# Designing a minibinder for a response regulatory domain-containing protein

Target sequence: MRKILAVDDDKDILEVLQFILEDSGYQVDTLSDGHQLFECLNNSLPDLILMDIMLNGLDGRDLCKNVKLNIKTHSIPVIMISASHTISDVLKQDCAPDDFLAKPFDINILLNKIQRQFAA

Starting binder: NKKKEELAKEIKKDILELISKFPKKRQKLLKKIFKRKGFRGLDDENFEIKKISEKEEEKLIEAISLLASLKGLDKEEKLKKFQEIMEKVKEYQ

Here is the predicted structure of the unmutated complex.
Amino acid sequence: MRKILAVDDDKDILEVLQFILEDSGYQVDTLSDGHQLFECLNNSLPDLILMDIMLNGLDGRDLCKNVKLNIKTHSIPVIMISASHTISDVLKQDCAPDDFLAKPFDINILLNKIQRQFAA
Amino acid sequence: NKKKEELAKEIKKDILELISKFPKKRQKLLKKIFKRKGFRGLDDENFEIKKISEKEEEKLIEAISLLASLKGLDKEEKLKKFQEIMEKVKEYQ
């Protein structure tokens, strides 16, 4: 069973994502405080990370960069979830995410992107 | 204010009708989210609309979009209905 870590500062959105992704057959961990990302990763490595860019007090792009620079975590696929106006900035950053998705989005698009990451 | 009270009753009815279009497991989750975002008392006589920020509205749109797109509900219809509800909420406030 593939494990997904979902990172978003809104606990209601995390509950929705957990509901949907568990229904699709994934194990899901959620994280509402991005400051705890690397503590979480040290305890358990997911097979994929879903990360919102706008994390209260943090920028998810910086967290993604740090995941990609860390020898223990750099191979974990990261899908960034962002408002549509920030998509070009995400694509141009150093240590870019493996994919991204503009909000609001159709869940079937997210499920396809996750499947594609696992097929690679 | 009688007009404001009548508008609040309309808003409550519209929210419950929107939620009723989802499967039961999703209805429970949506109702919980609506209450947390400022629509207190959806299940009782003391319905109350707290001040709803632009951020809270955006999170409701996101939740509705995600839950409606699961297993083929008409996402566009649900979001259009939610937009109509929020127009009444802005008038109410």

All structures and effects described here are computed predictions, and no binding has been measured.

## I61N, A63M, K71Q

In the binder's third helix, Ile61 has no steady target contact, Ala63 grazes target Ile13 and Val16, and Lys71 grazes Asp23. How does this variant compare with the starting design, our first reference?

Result: It is a poorer predicted binder. Met63 packs against target Asp12, Ile13 and Val16, while Asn61 and Gln71 make no lasting contact. The added packing leaves the decline unexplained.

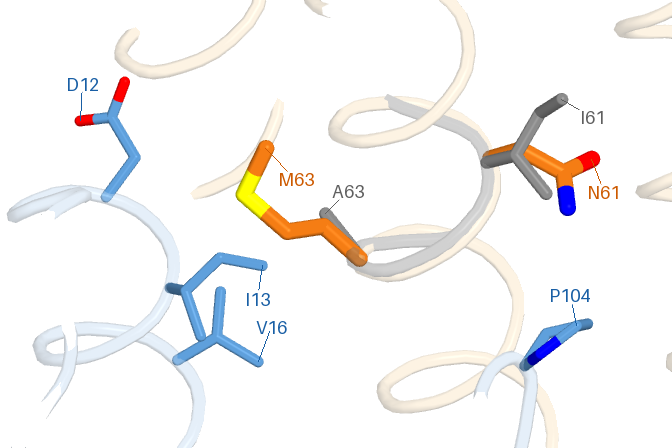
A63M and I61N near target Asp12, Ile13, Val16 and Pro104, with old side chains gray, new ones orange and target residues blue. Here and below, any dashes link polar atoms that lie close in one sampled model; the text goes by what most predictions agree on, which may be fewer bonds.

## E62N, S69L, K75I

Glu62 forms a salt bridge with target Lys103, Ser69 hydrogen-bonds to the Ile107 backbone, and Lys75, in helix 4, brushes Asp106. What happens when all three change?

Result: The calculation strongly disfavors the variant and cannot place it reliably on the target. Lost polar pairings may be responsible, but no substitution can be singled out.

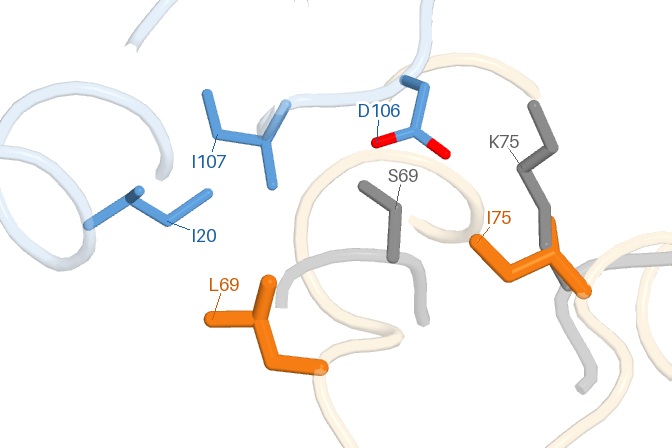
S69L and K75I, overlaid on the reference pose, near target Ile20, Asp106 and Ile107.

## R36T, S69I, L70F

Arg36, in helix 2, pairs with target Asp12 and Glu15. Ser69 bonds to target Ile107 and Asn108, and Leu70 rests against Ile20 and Ile107. How do less polar or larger replacements fare?

Result: Together they are predicted to be harmless. Thr36 only skims target Asp12, Ile69 packs against Asp106 and Ile107, and Phe70 meets Phe19, Ile20 and Asp23. New packing may offset the lost polar bonds.

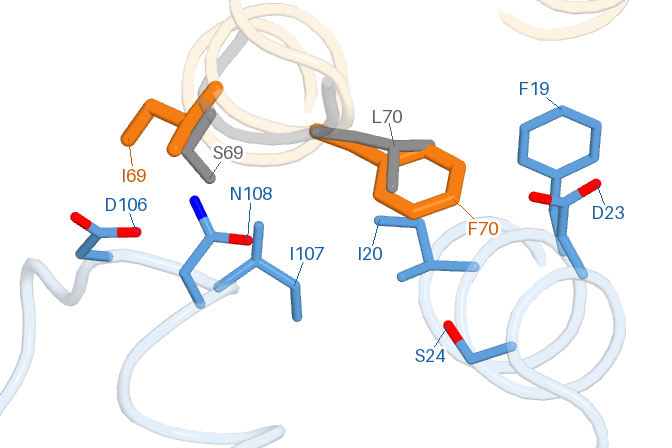
L70F and S69I near target Phe19, Ile20, Asp23, Asp106 and Ile107.

## E62K, S65D, L67A

Glu62 lies between target Lys103 and Asp8, Ser65 bonds to the Phe105 backbone, and Leu67 covers Val16, Phe19 and Ile20. What follows from altering charge and size here?

Result: The predicted effect is strongly negative, with no dependable binding arrangement. Lys62 could repel target Lys103, and alanine may be too small for the hydrophobic patch.

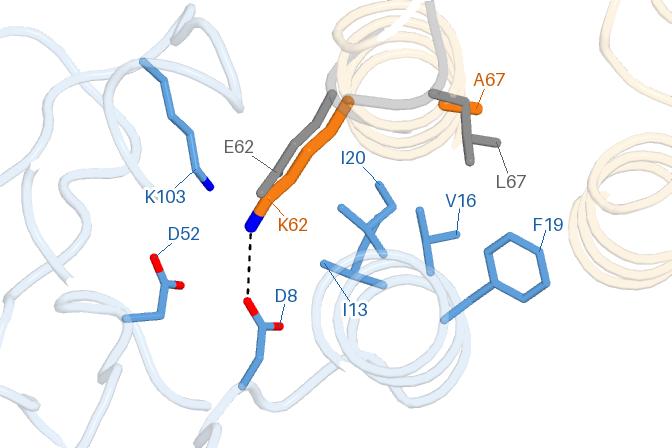
E62K and L67A near target Asp8, Val16, Phe19, Ile20 and Lys103.

## L70H

Leu70, in helix 3, touches target Ile20 and Ile107. What does a polar ring do here?

Result: The variant is a better predicted binder and becomes the reference. His70 keeps the contact with target Ile20, leaves Ile107 and hydrogen-bonds to Asp23. Histidine probably suits this boundary between oily and acidic surfaces because it can both pack and donate a hydrogen bond.

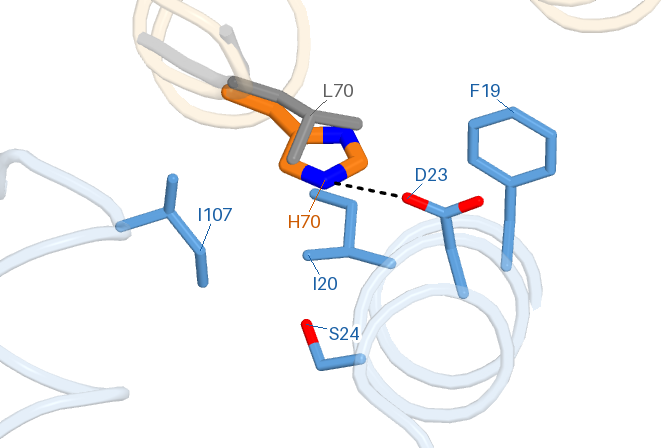
L70H near target Ile20, Asp23 and Ile107.

## L29N, S65W, K71R

Leu29, in helix 2, lies against target Glu15, Val16 and Phe19. Ser65 bonds to the target's Phe105 backbone, and Lys71 now pairs with Asp23. How does this combination compare?

Result: It is heavily disfavored by the calculation. Trp65 keeps the bond and packs along target Pro104 to Asp106, and Arg71 keeps the salt bridge. However, Asn29 reaches only target Phe19, and binder Leu67 loses Phe19 and Ile20, suggesting disrupted hydrophobic packing.

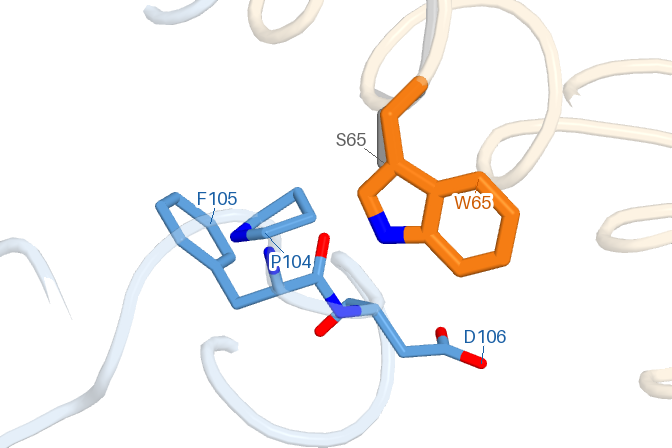
S65W beside target Pro104, Phe105 and Asp106.

## K55R

Lys55, in helix 3, forms a salt bridge with Asp9 in a target loop. Does the kind of positive side chain matter?

Result: The predicted effect is neutral, and the reference keeps lysine. Arg55 makes the same bridge, so either residue seems to serve.

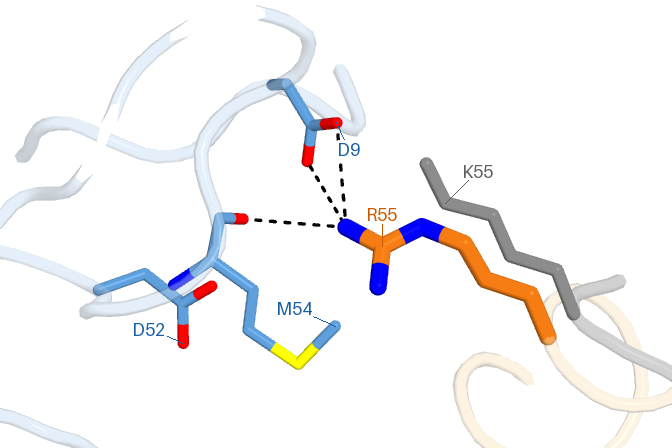
K55R near target Asp9, Asp52 and Met54.

## N1S, R26E, I33V

Asn1, at the binder's tip, has no steady target contact. In helix 2, Arg26 leans on target Phe19 and Ile33 on Asp12. What do these substitutions bring?

Result: The calculation favors them, and all three enter the reference. Glu26 and Val33 keep the same partners and Ser1 gains none, so the contacts do not explain the improvement.

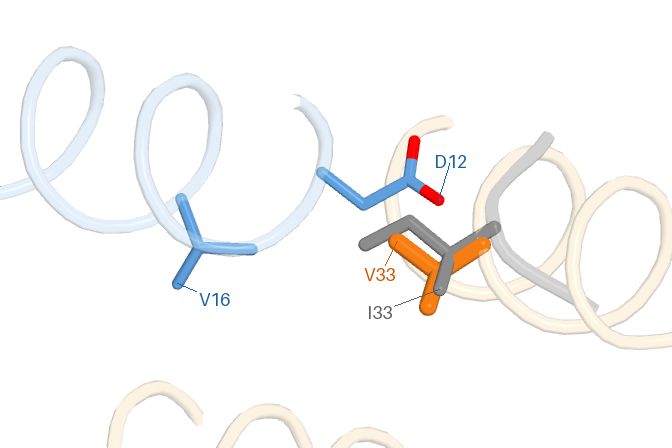
I33V near target Asp12 and Val16.

## E26W, L29F, L67M

Glu26, Leu29 and Leu67 all touch target Phe19, and both leucines also meet Val16. How do aromatic rings and a methionine fit?

Result: They are predicted to be very harmful. Trp26 stays on target Phe19, but Phe29 loses it and Met67 retains only Val16. Binder Lys59 gains a bridge to target Asp9 as other packing falls away. Shape seems to matter here as well as hydrophobicity.

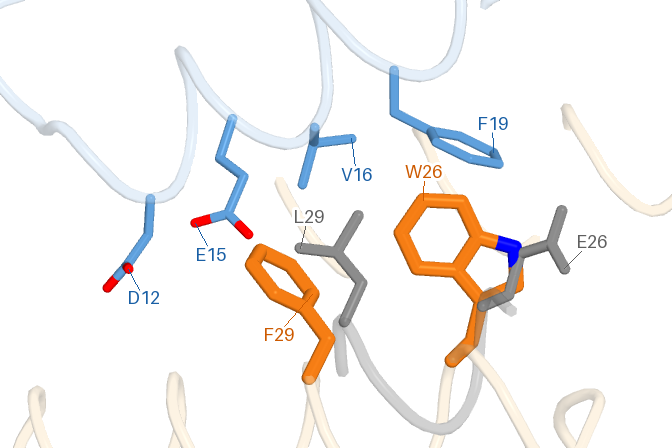
L29F and E26W near target Glu15, Val16 and Phe19.

## K32F, K59E, I61Q

Lys32 pairs with target Glu15. Lys59 pairs with target Asp8 and touches Asp10 and Ile13, while Ile61 now rests on Pro104. What happens without these side chains?

Result: The variant is a much poorer predicted binder. Both salt bridges vanish, Gln61 leaves target Pro104, and binder Ser65 loses its hydrogen bond. Glu59 sits near target Asp10, making repulsion a plausible contributor.

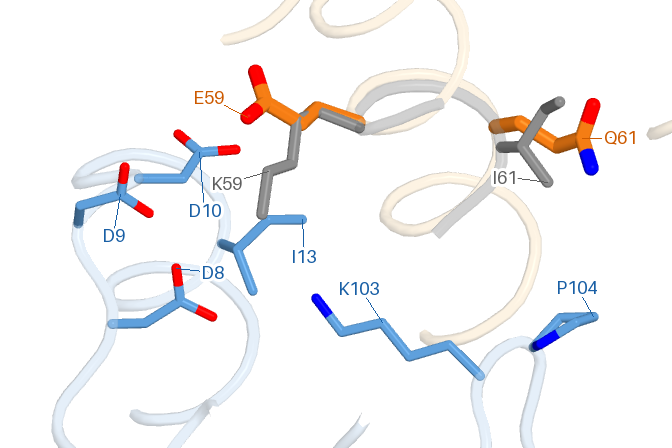
K59E and I61Q near target Asp8, Asp10, Lys103 and Pro104.

## E56T, K71A, K75Q

Glu56 has no steady target contact, Lys71 now just grazes target Asp23, and Lys75 brushes Phe105 and Asp106. What does removing these peripheral charges do?

Result: The predicted effect is positive, and all three substitutions are carried forward. Gln75 packs against target Asp106, while Thr56 and Ala71 make no lasting contact. The new packing may help, though its share of the gain is unknown.

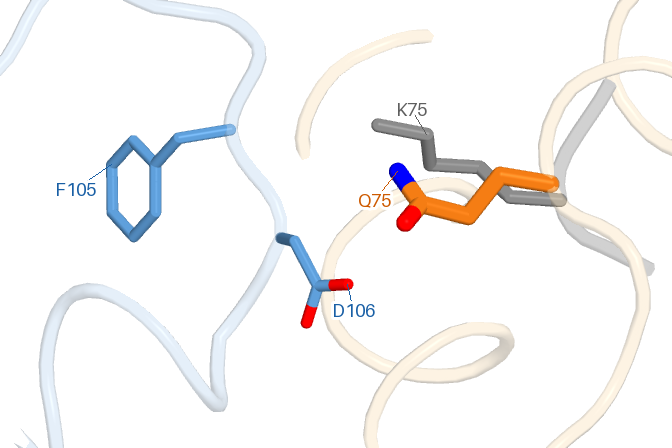
K75Q near target Phe105 and Asp106.

## E26D, E62S, S69A

Glu26 touches target Phe19, Glu62 meets Ile13 and Lys103, and Ser69 lies along Asp106 to Asn108. How do smaller side chains perform?

Result: The calculation strongly disfavors them. Asp26 still reaches target Phe19, but Ser62 loses the Lys103 bridge and Ala69 makes no hydrogen bonds. These losses probably outweigh a new bridge from binder Lys25 to target Asp23.

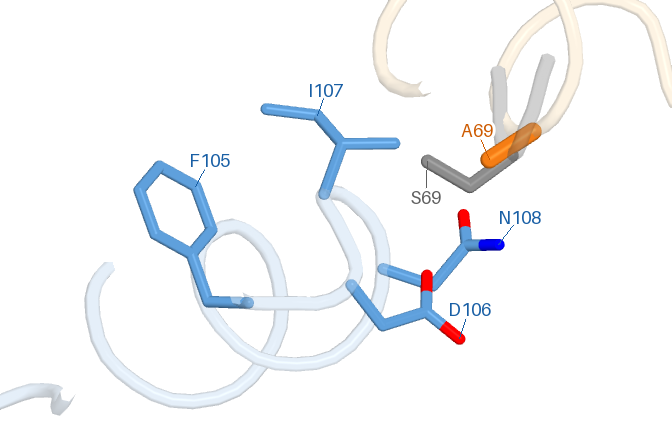
S69A near target Phe105, Asp106, Ile107 and Asn108.

## S69A

Ser69 packs against target Asp106, bonds to the Ile107 backbone and uses its own backbone to bond to Asn108. What does removing only its hydroxyl do?

Result: The predicted effect is negative, though milder than in the preceding variant. Ala69 only skims these residues, and binder Ile61 loses target Pro104. Alanine apparently offers neither serine's hydrogen bonding nor the packing that might have compensated with isoleucine.

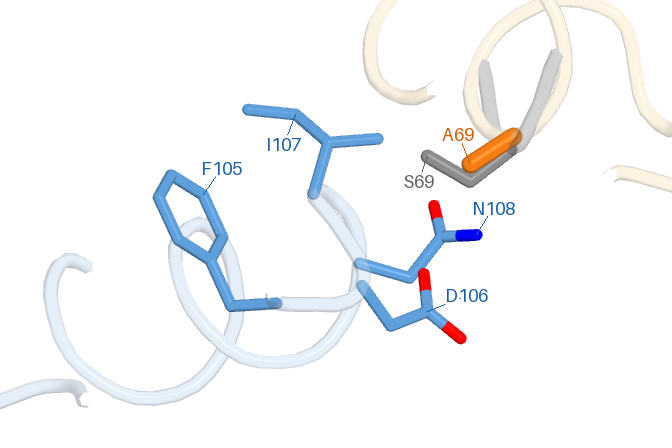
S69A beside target Asp106, Ile107 and Asn108.

## K32N

Lys32, in helix 2, forms a salt bridge with target Glu15. What changes with a shorter, uncharged residue?

Result: The substitution is predicted to be harmless but brings no gain, so lysine stays. Asn32 makes no steady contact, and binder Leu29 loses target Val16. The bridge may be dispensable because binder Arg36 also pairs with Glu15.

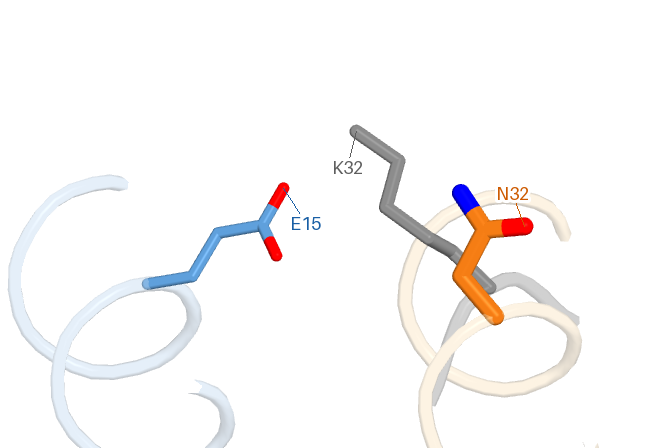
K32N near target Glu15.

## K37F

Lys37, also in helix 2, forms salt bridges with target Asp10 and Asp12. How does a neutral ring compare?

Result: This variant is a poorer predicted binder. Phe37 packs against target Asp12 but cannot form salt bridges, and binder Lys55 and Lys59 also lose theirs to target Asp9 and Asp8. Lys37 may help hold the binder against this whole acidic stretch.

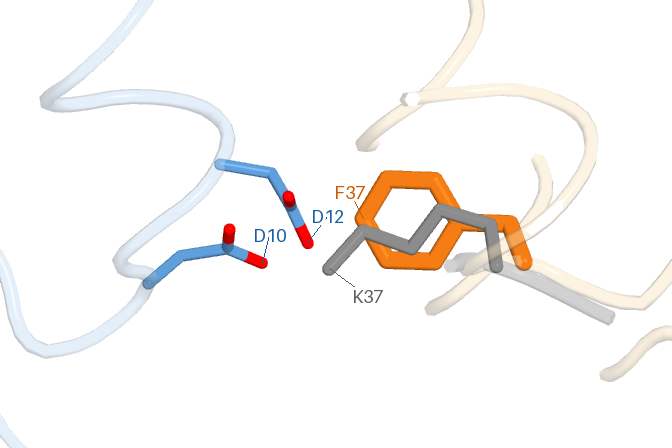
K37F near target Asp10 and Asp12.

## L29K, V33R, K37G

Leu29 covers target Glu15, Val16 and Phe19, Val33 touches Asp12, and Lys37 pairs with Asp10 and Asp12. What does relocating positive charge along helix 2 do?

Result: It is predicted to be very harmful. Arg33 gains a salt bridge and hydrogen bond to target Asp12, but Lys29 keeps only Phe19 and Gly37 makes no steady contact. Binder Lys59 also loses its bridge to target Asp8, and Leu67 leaves Ile20. The new pairing seems too little to compensate.

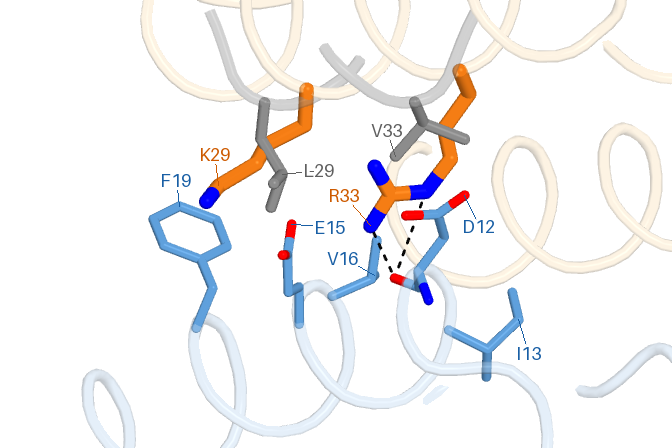
V33R and L29K near target Asp12, Glu15, Val16 and Phe19.

## What the predictions favor

The best design carries N1S, R26E, I33V, E56T, L70H, K71A and K75Q. It is a far better predicted binder than the start, with a confidently modelled interface.

Final binder: SKKKEELAKEIKKDILELISKFPKKEQKLLKKVFKRKGFRGLDDENFEIKKISEKTEEKLIEAISLLASHAGLDQEEKLKKFQEIMEKVKEYQ

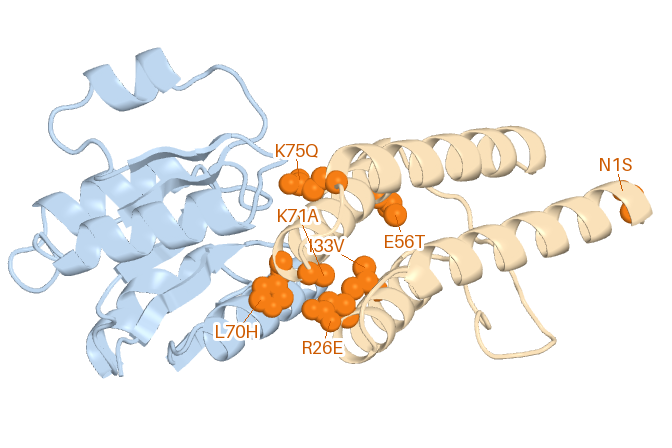
The final complex, with the target pale blue, the binder pale orange and side chains that differ from the start as orange spheres.

The predictions favor leucines at binder positions 29, 66 and 67 over the target's hydrophobic surface around Val16, with His70 where Ile20 adjoins Asp23. Position 66 was never varied, and 29 and 67 changed only in combinations, so their support is indirect.

They also favor positive side chains at binder positions 37, 55 and 59, facing target Asp8 to Asp12, and Glu62 opposite Lys103. The case for Lys37 is the most direct, while Lys32 appears optional. Ser69 suits the target backbone at Ile107, and Gln75 packs against Asp106.

The calculations argue against reshaping the central leucines, removing Glu62, trimming Ser69 to alanine, or placing an aromatic ring at 37 or an acid at 59 beside the target's aspartates.